User: The target is a head-tail connector protein from Bacteroidales, possibly just one domain of it: MAAYTNLGQFQKHLEIDYLETGDEAYLQLLLDASESRIEKEINQPFTEFVDADGKLDPSLVAAILIFGGTLYANREAVAYADVKPVPFTLKFLIQPYIKYT

The starting binder is a nanobody, numbered sequentially along its chain: EVQLVESGGGLVQTGGSLRLSCTASGSISSFASIGWYRQVPGTQYELVAGITSLGIIKYEDSVKGRFTISRDNAKNTLYLQMNSLKPEDTGMYYCAGDLKRSTDDSWGQGTQVTVSS

The two are predicted to dock like this:
Amino acid sequence: MAAYTNLGQFQKHLEIDYLETGDEAYLQLLLDASESRIEKEINQPFTEFVDADGKLDPSLVAAILIFGGTLYANREAVAYADVKPVPFTLKFLIQPYIKYT
Amino acid sequence: EVQLVESGGGLVQTGGSLRLSCTASGSISSFASIGWYRQVPGTQYELVAGITSLGIIKYEDSVKGRFTISRDNAKNTLYLQMNSLKPEDTGMYYCAGDLKRSTDDSWGQGTQVTVSS
Repeated sequence: MAAYTNLGQFQKHLEIDYLETGDEAYLQLLLDASESRIEKEINQPFTEFVDADGKLDPSLVAAILIFGGTLYANREAVAYADVKPVPFTLKFLIQPYIKYT
Repeated sequence: EVQLVESGGGLVQTGGSLRLSCTASGSISSFASIGWYRQVPGTQYELVAGITSLGIIKYEDSVKGRFTISRDNAKNTLYLQMNSLKPEDTGMYYCAGDLKRSTDDSWGQGTQVTVSS
């Protein structure tokens, strides 16, 4: 389950006015996949970037929503999130948070 | 689907100013994020400035305080106001971004900025 983003944020991002029940489940799976992928990209846990209220840094939230949108546009299986390259234009939101080892 | 076209590049002296424009063929509000990138041939692309639909603005450290990114949704145009230009700002400047519902990012063709000493 997505821990730092929610379906309402994602629905607003995608500009979807109405969701049928099956659509909600699918969007939730995409959001979960995107959250997992962005965390892998930065190579450290999101817990490093949450504030005192438990809210994730807005740049990382934006990256999750935008990448989720690219998955939505593709309309393929959630597993695609693991192999799809993160677009270069998205990297400005995550680059400062990447841990290089 | 949406095309981006840059303009406003040119040759200027050190300390000069330029304003780059990027016009979208569709609605610029369709971009979840959009920004300016630059490249000297043979190098990696470098973010210059980016803005998201949620209002997040990021600048590369070397341009912060000198460059300003802005967006005019009514004119479908993204701007980069470049002040106090330096020779190291020379490069090809690209407008690029991610649509809210696109599988890949979108890139313009670029506009050359040359800053002479």

Where do they meet?

Advisor: The nanobody's three CDR loops and part of its framework cover a largely helical face of the target. This includes hydrophobic Ile66, Phe88, Leu90, Phe92 and Leu93, polar Thr89, and charged Glu15 at one edge. The structures are computed rather than measured, as is every judgment that an edit strengthens, weakens or preserves binding.

User: The first round changes the binder's serine 33 to glutamate, in CDR1. The serine rests against target Phe92. What is the verdict?

Advisor: Detrimental, as predicted. No reliable pose emerges, but a longer, charged side chain probably suits this hydrophobic spot poorly. The starting design stays.

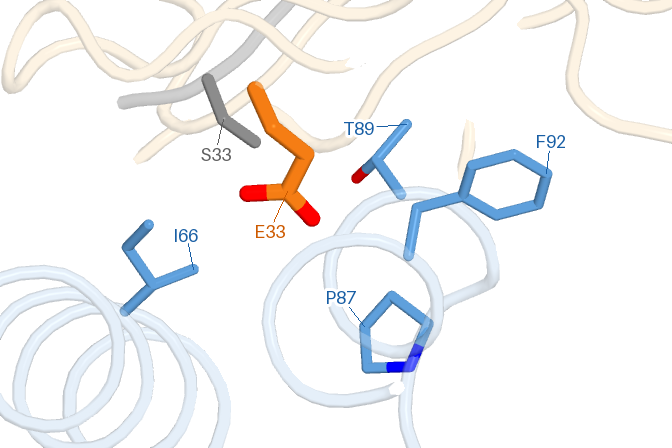
Serine 33 to glutamate near target Thr89 and Phe92, with the old side chain gray, the new one orange and target residues blue. Here and below, any dashes link polar atoms that lie close in one sampled model; the text follows the consensus of the predictions, so the two can differ.

User: Is aspartate 98 to leucine, in CDR3, harmful or helpful? The aspartate hydrogen-bonds to target Thr89.

Advisor: Predicted to be very helpful, so it is carried forward. Leu98 nestles against target Thr70, Pro87 and Leu90, probably replacing a costly buried charge with a hydrophobic fit. Binder Ser33 also trades its Phe92 contact for a hydrogen bond to the target's Thr89 backbone.

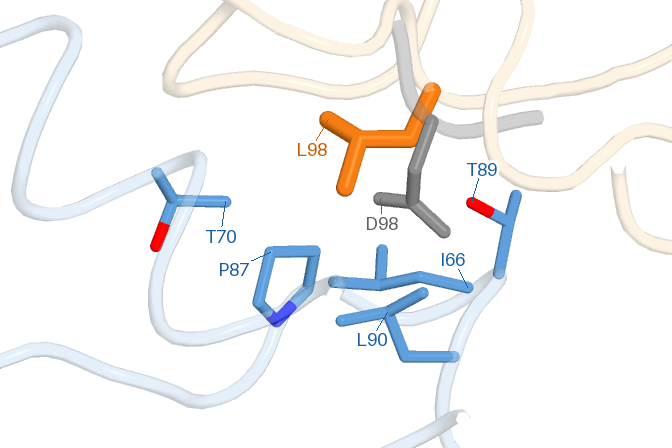
Aspartate 98 to leucine, with target Thr70, Pro87, Thr89 and Leu90.

User: CDR2's glycine 50 just grazes target Phe92. Does the binder attach better after glycine 50 to arginine?

Advisor: No, it is predicted to attach far less well than the best design so far. The complex cannot be modelled with confidence; there may be no room for arginine.

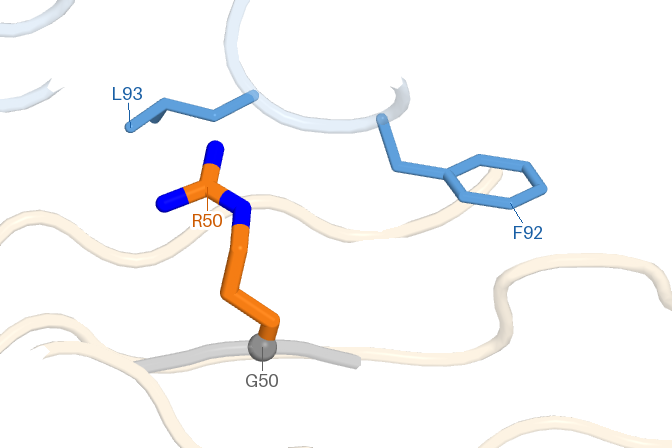
Glycine 50 to arginine, with target Phe92 and Leu93.

User: CDR3's aspartate 105 touches target Pro87 and hydrogen-bonds to Thr89's side chain and the Phe88 and Thr89 backbone. Aspartate 105 to methionine would impair recognition. True?

Advisor: True, and severely, by prediction. Met105 lies against Phe88 and Thr89 but makes none of those bonds, which probably anchor the loop.

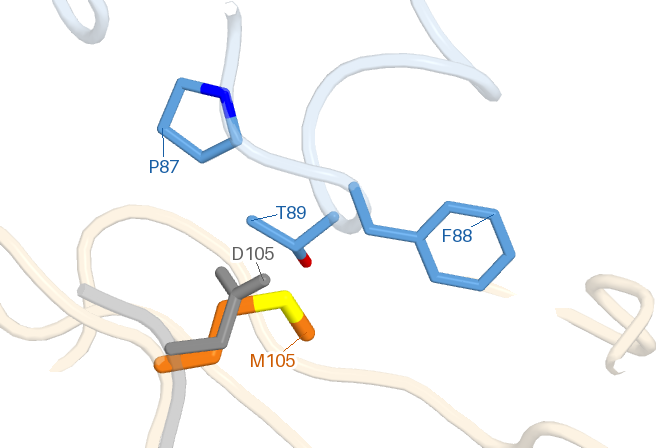
Aspartate 105 to methionine, with target Pro87, Phe88 and Thr89.

User: Back at the glycine that skims target Phe92, if glycine 50 to valine were the only difference, would binding remain the same?

Advisor: No, it is expected to decrease. Val50 finds no lasting target contact, and binder Thr52 loses Phe92. Even modest bulk seems to disturb the neighboring packing.

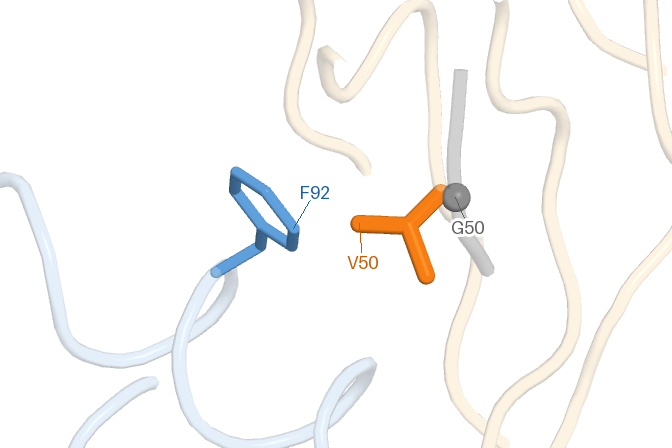
Glycine 50 to valine, with target Phe92.

User: Does isoleucine 56 to tryptophan, in CDR2, make the binder less effective? The isoleucine contacts target Pro58, Ser59 and Leu93.

Advisor: Yes, less effective in the model. Trp56 keeps Pro58 and Ser59 but loses Leu93, while binder Thr52 and Leu54 shed contacts too. The broad ring probably fits less snugly.

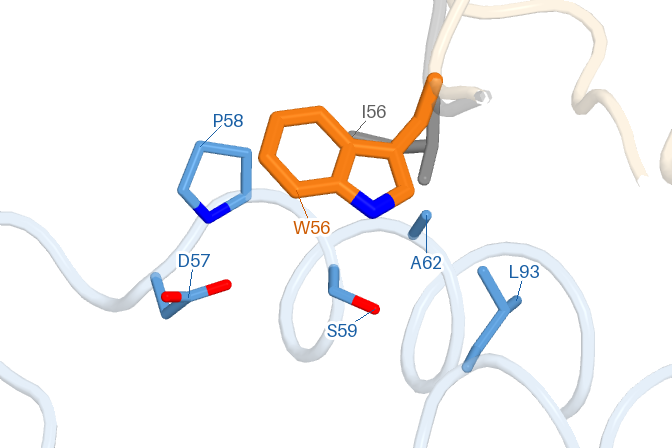
Isoleucine 56 to tryptophan, with target Pro58, Ser59 and Leu93.

User: What is the verdict on arginine 101 to phenylalanine, in CDR3? The arginine touches target Tyr72 and hydrogen-bonds to the Leu14 and Glu15 backbone.

Advisor: Neutral, as computed, so the arginine stays. Phe101 leans on Leu14 and Glu15, and that packing may offset the lost bonds.

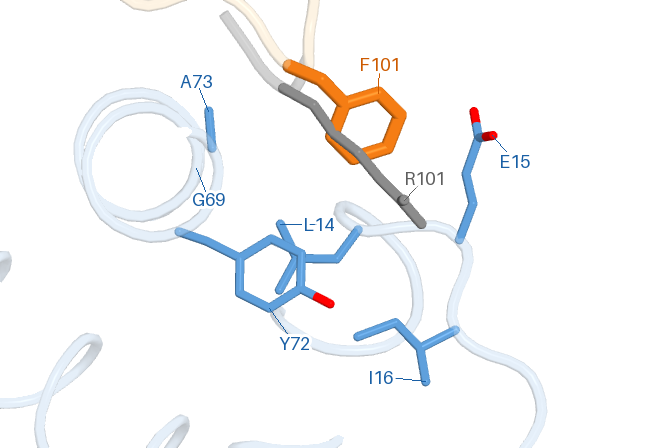
Arginine 101 to phenylalanine, with target Leu14, Glu15 and Tyr72.

User: CDR2's threonine 52 sits against target Ile66, Phe92 and Leu93. Is threonine 52 to asparagine harmful or helpful?

Advisor: Very harmful, the prediction says. Asn52 only brushes target Ala62, Ile66 and Leu93, and binder Leu54 and Ile56 lose hydrophobic contacts. A polar amide likely cannot replace threonine's methyl-bearing branch in this greasy cluster.

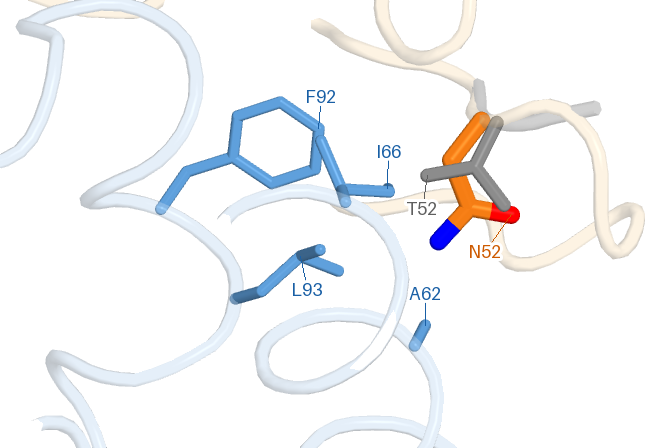
Threonine 52 to asparagine, with target Ala62, Ile66, Phe92 and Leu93.

User: Does aspartate 105 to phenylalanine improve attachment? This is the aspartate bonded to target Phe88 and Thr89.

Advisor: No, predicted attachment is far weaker, with no trustworthy pose. Like methionine, phenylalanine cannot supply the carboxylate's hydrogen bonds, the likely common cause.

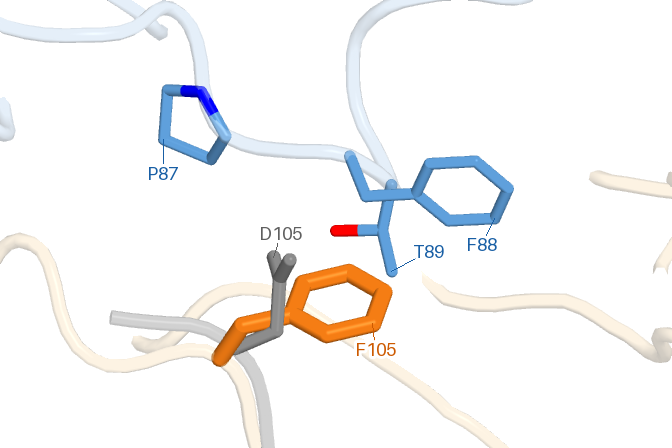
Aspartate 105 to phenylalanine, laid onto the earlier design's pose, with target Pro87, Phe88 and Thr89.

User: CDR2's lysine 58 lies against target Phe92. Lysine 58 to asparagine would impair recognition. True?

Advisor: True, according to the model. Asn58 keeps that contact and adds a hydrogen bond to Phe92's backbone, while binder Lys100 loses target His13. The contacts do not clearly explain the drop.

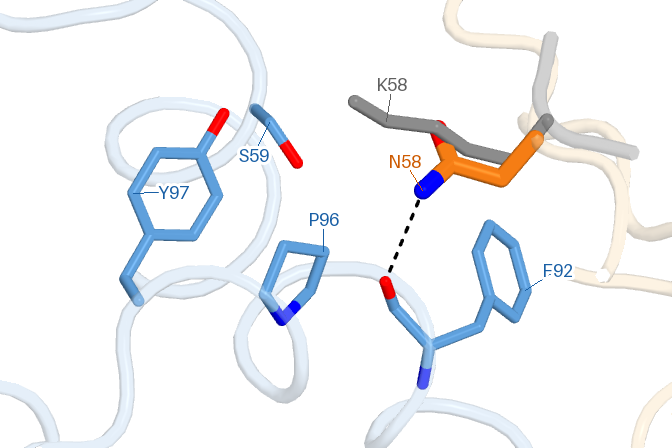
Lysine 58 to asparagine, with target Ser59 and Phe92.

User: CDR1's alanine 32 touches target Ile66. Would binding remain the same with only alanine 32 to phenylalanine?

Advisor: No, computed binding decreases. Phe32 keeps Ile66 and reaches target His13, but binder Lys100 loses His13 and Leu98 loses Pro87. The ring may crowd CDR3.

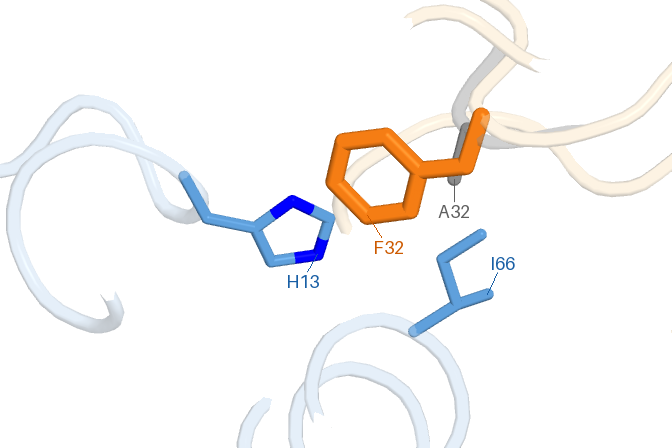
Alanine 32 to phenylalanine, with target His13 and Ile66.

User: Does lysine 58 to tyrosine, again at the residue beside target Phe92, make the binder less effective?

Advisor: Yes, it is predicted to. Tyr58 still meets Phe92, and binder Lys100 again loses target His13. Lysine's charge or flexibility may matter, since neither replacement matches it.

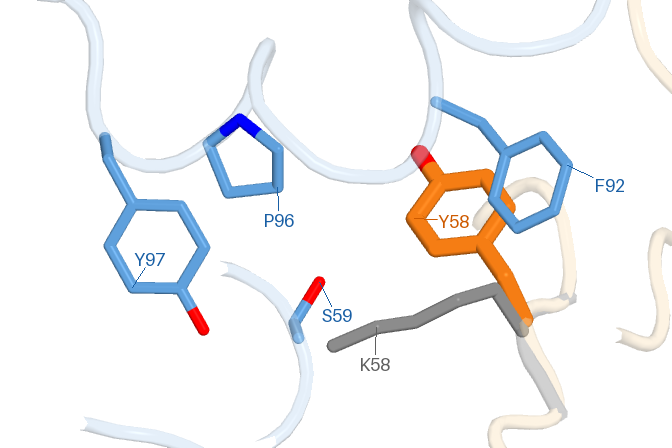
Lysine 58 to tyrosine, with target Ser59 and Phe92.

User: And the verdict on leucine 98 to tyrosine? The leucine contacts target Thr70, Pro87 and Leu90.

Advisor: Strongly detrimental in the prediction. Tyr98 keeps Thr70 and Pro87 and gains a backbone hydrogen bond with Thr89, but loses Leu90. Binder Lys100 and Arg101 also lose contacts with target Glu15, suggesting that the ring displaces the loop.

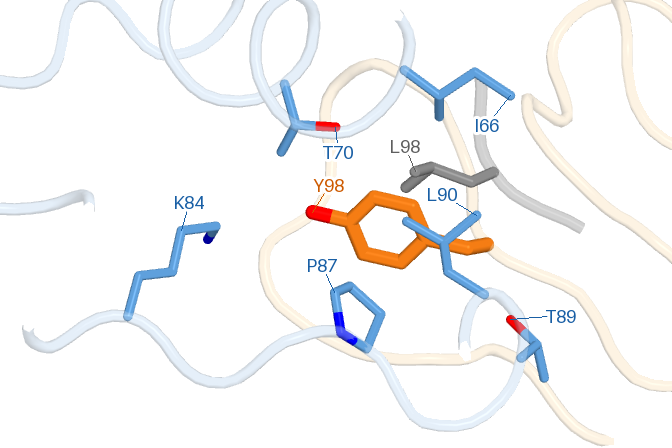
Leucine 98 to tyrosine, with target Thr70, Pro87, Thr89 and Leu90.

User: Is serine 33 to threonine harmful or helpful? The serine now hydrogen-bonds to the target's Thr89 backbone.

Advisor: Neither; it is predicted to be roughly neutral, so serine stays. Thr33 keeps that bond, adds one to Thr89's side chain and touches target Ile66. Small losses elsewhere may cancel these gains.

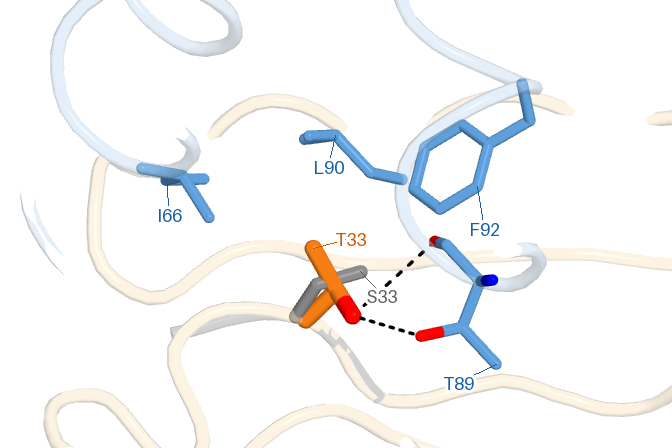
Serine 33 to threonine, with target Ile66 and Thr89.

User: CDR3's lysine 100 touches target His13 and forms a salt bridge with Glu15. Does the binder attach better after lysine 100 to isoleucine?

Advisor: No, modelled attachment is about as before, and lysine stays. Ile100 rests on His13, Leu14 and Glu15, so packing apparently substitutes for the salt bridge.

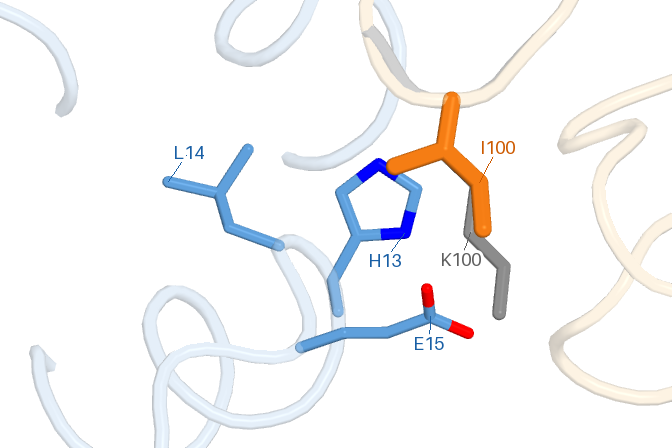
Lysine 100 to isoleucine, with target His13, Leu14 and Glu15.

User: CDR3's threonine 103 hydrogen-bonds through its backbone to target Lys84. Threonine 103 to alanine would impair recognition. True?

Advisor: Not true; predicted recognition improves, and this becomes the best design so far. Ala103 keeps the same bond, so the contacts do not explain the gain. A smaller side chain may let the loop settle more easily.

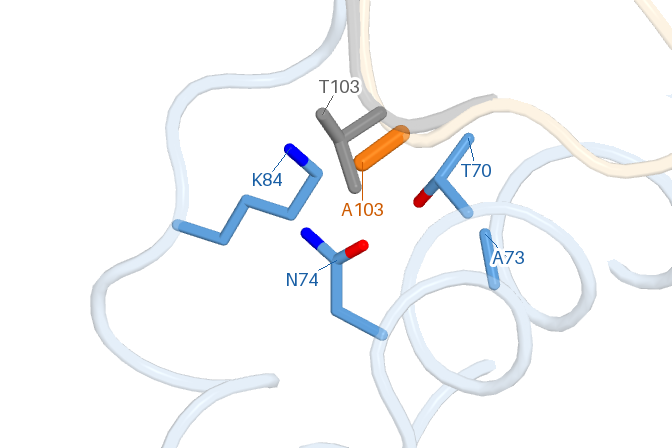
Threonine 103 to alanine, with target Ala73, Asn74 and Lys84.

User: On that design, Leu98 still meets target Thr70, Pro87 and Leu90. Would leucine 98 to asparagine alone leave binding the same?

Advisor: No, it is expected to fall. Asn98 retains only Leu90. It is near leucine's size but polar, which suggests that hydrophobic character matters here.

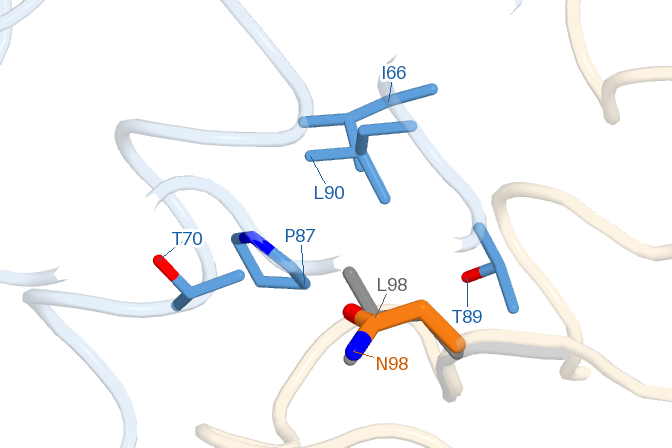
Leucine 98 to asparagine, with target Thr70, Pro87 and Leu90.

User: Does leucine 98 to tryptophan, in that same pocket, make the binder less effective?

Advisor: Yes, much less effective, as computed. Trp98 contacts target Ile66 and Thr70 but loses Pro87 and Leu90, and binder Ala103 loses its bond to Lys84. As with tyrosine, the ring is probably too large.

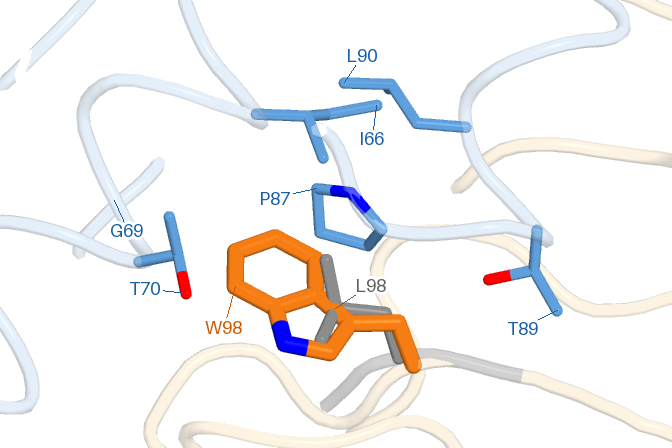
Leucine 98 to tryptophan, with target Ile66, Thr70, Pro87 and Leu90.

User: Which design is best overall?

Advisor: The one combining aspartate 98 to leucine with threonine 103 to alanine. It has a confidently modelled interface and is predicted to bind far better than the start: EVQLVESGGGLVQTGGSLRLSCTASGSISSFASIGWYRQVPGTQYELVAGITSLGIIKYEDSVKGRFTISRDNAKNTLYLQMNSLKPEDTGMYYCAGLLKRSADDSWGQGTQVTVSS

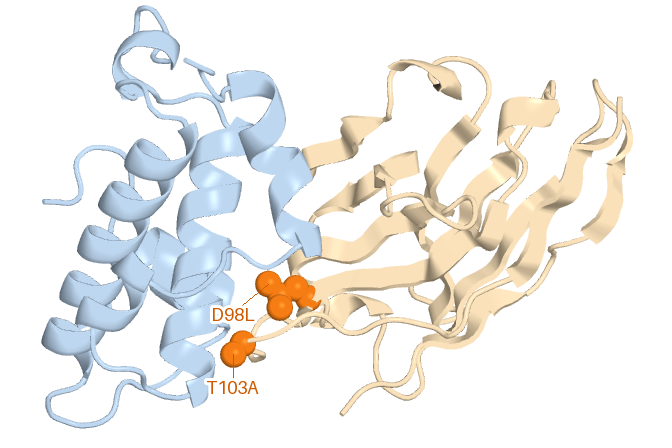
The whole final complex, with the target pale blue, the binder pale orange and the side chains that differ from the start as orange spheres.

User: So what does this target want from a binder?

Advisor: The predictions favor a medium-sized hydrophobic side chain at binder position 98, against target Thr70, Pro87 and Leu90, and aspartate at 105, hydrogen-bonding to Phe88 and Thr89. They favor compact CDR2 packing, with Thr52 and Ile56 alongside Leu54, on the target patch around Ile66, Phe92 and Leu93, plus lysine at 58. Binder framework residues Tyr37, Tyr45, Leu47 and Trp107 cover target Phe88 and Phe92, though no edit tests them.

Small residues are preferred at binder positions 32, 33, 50 and 103: alanine, serine or threonine, glycine and alanine, respectively. Positions 100 and 101, near target Glu15, each tolerate a hydrophobic swap without predicted gain. The things to avoid are large rings at 32, 56 and 98, added bulk at 50, glutamate at 33, asparagine at 52, asparagine or aspartate at 98, and hydrophobic replacements for Asp105.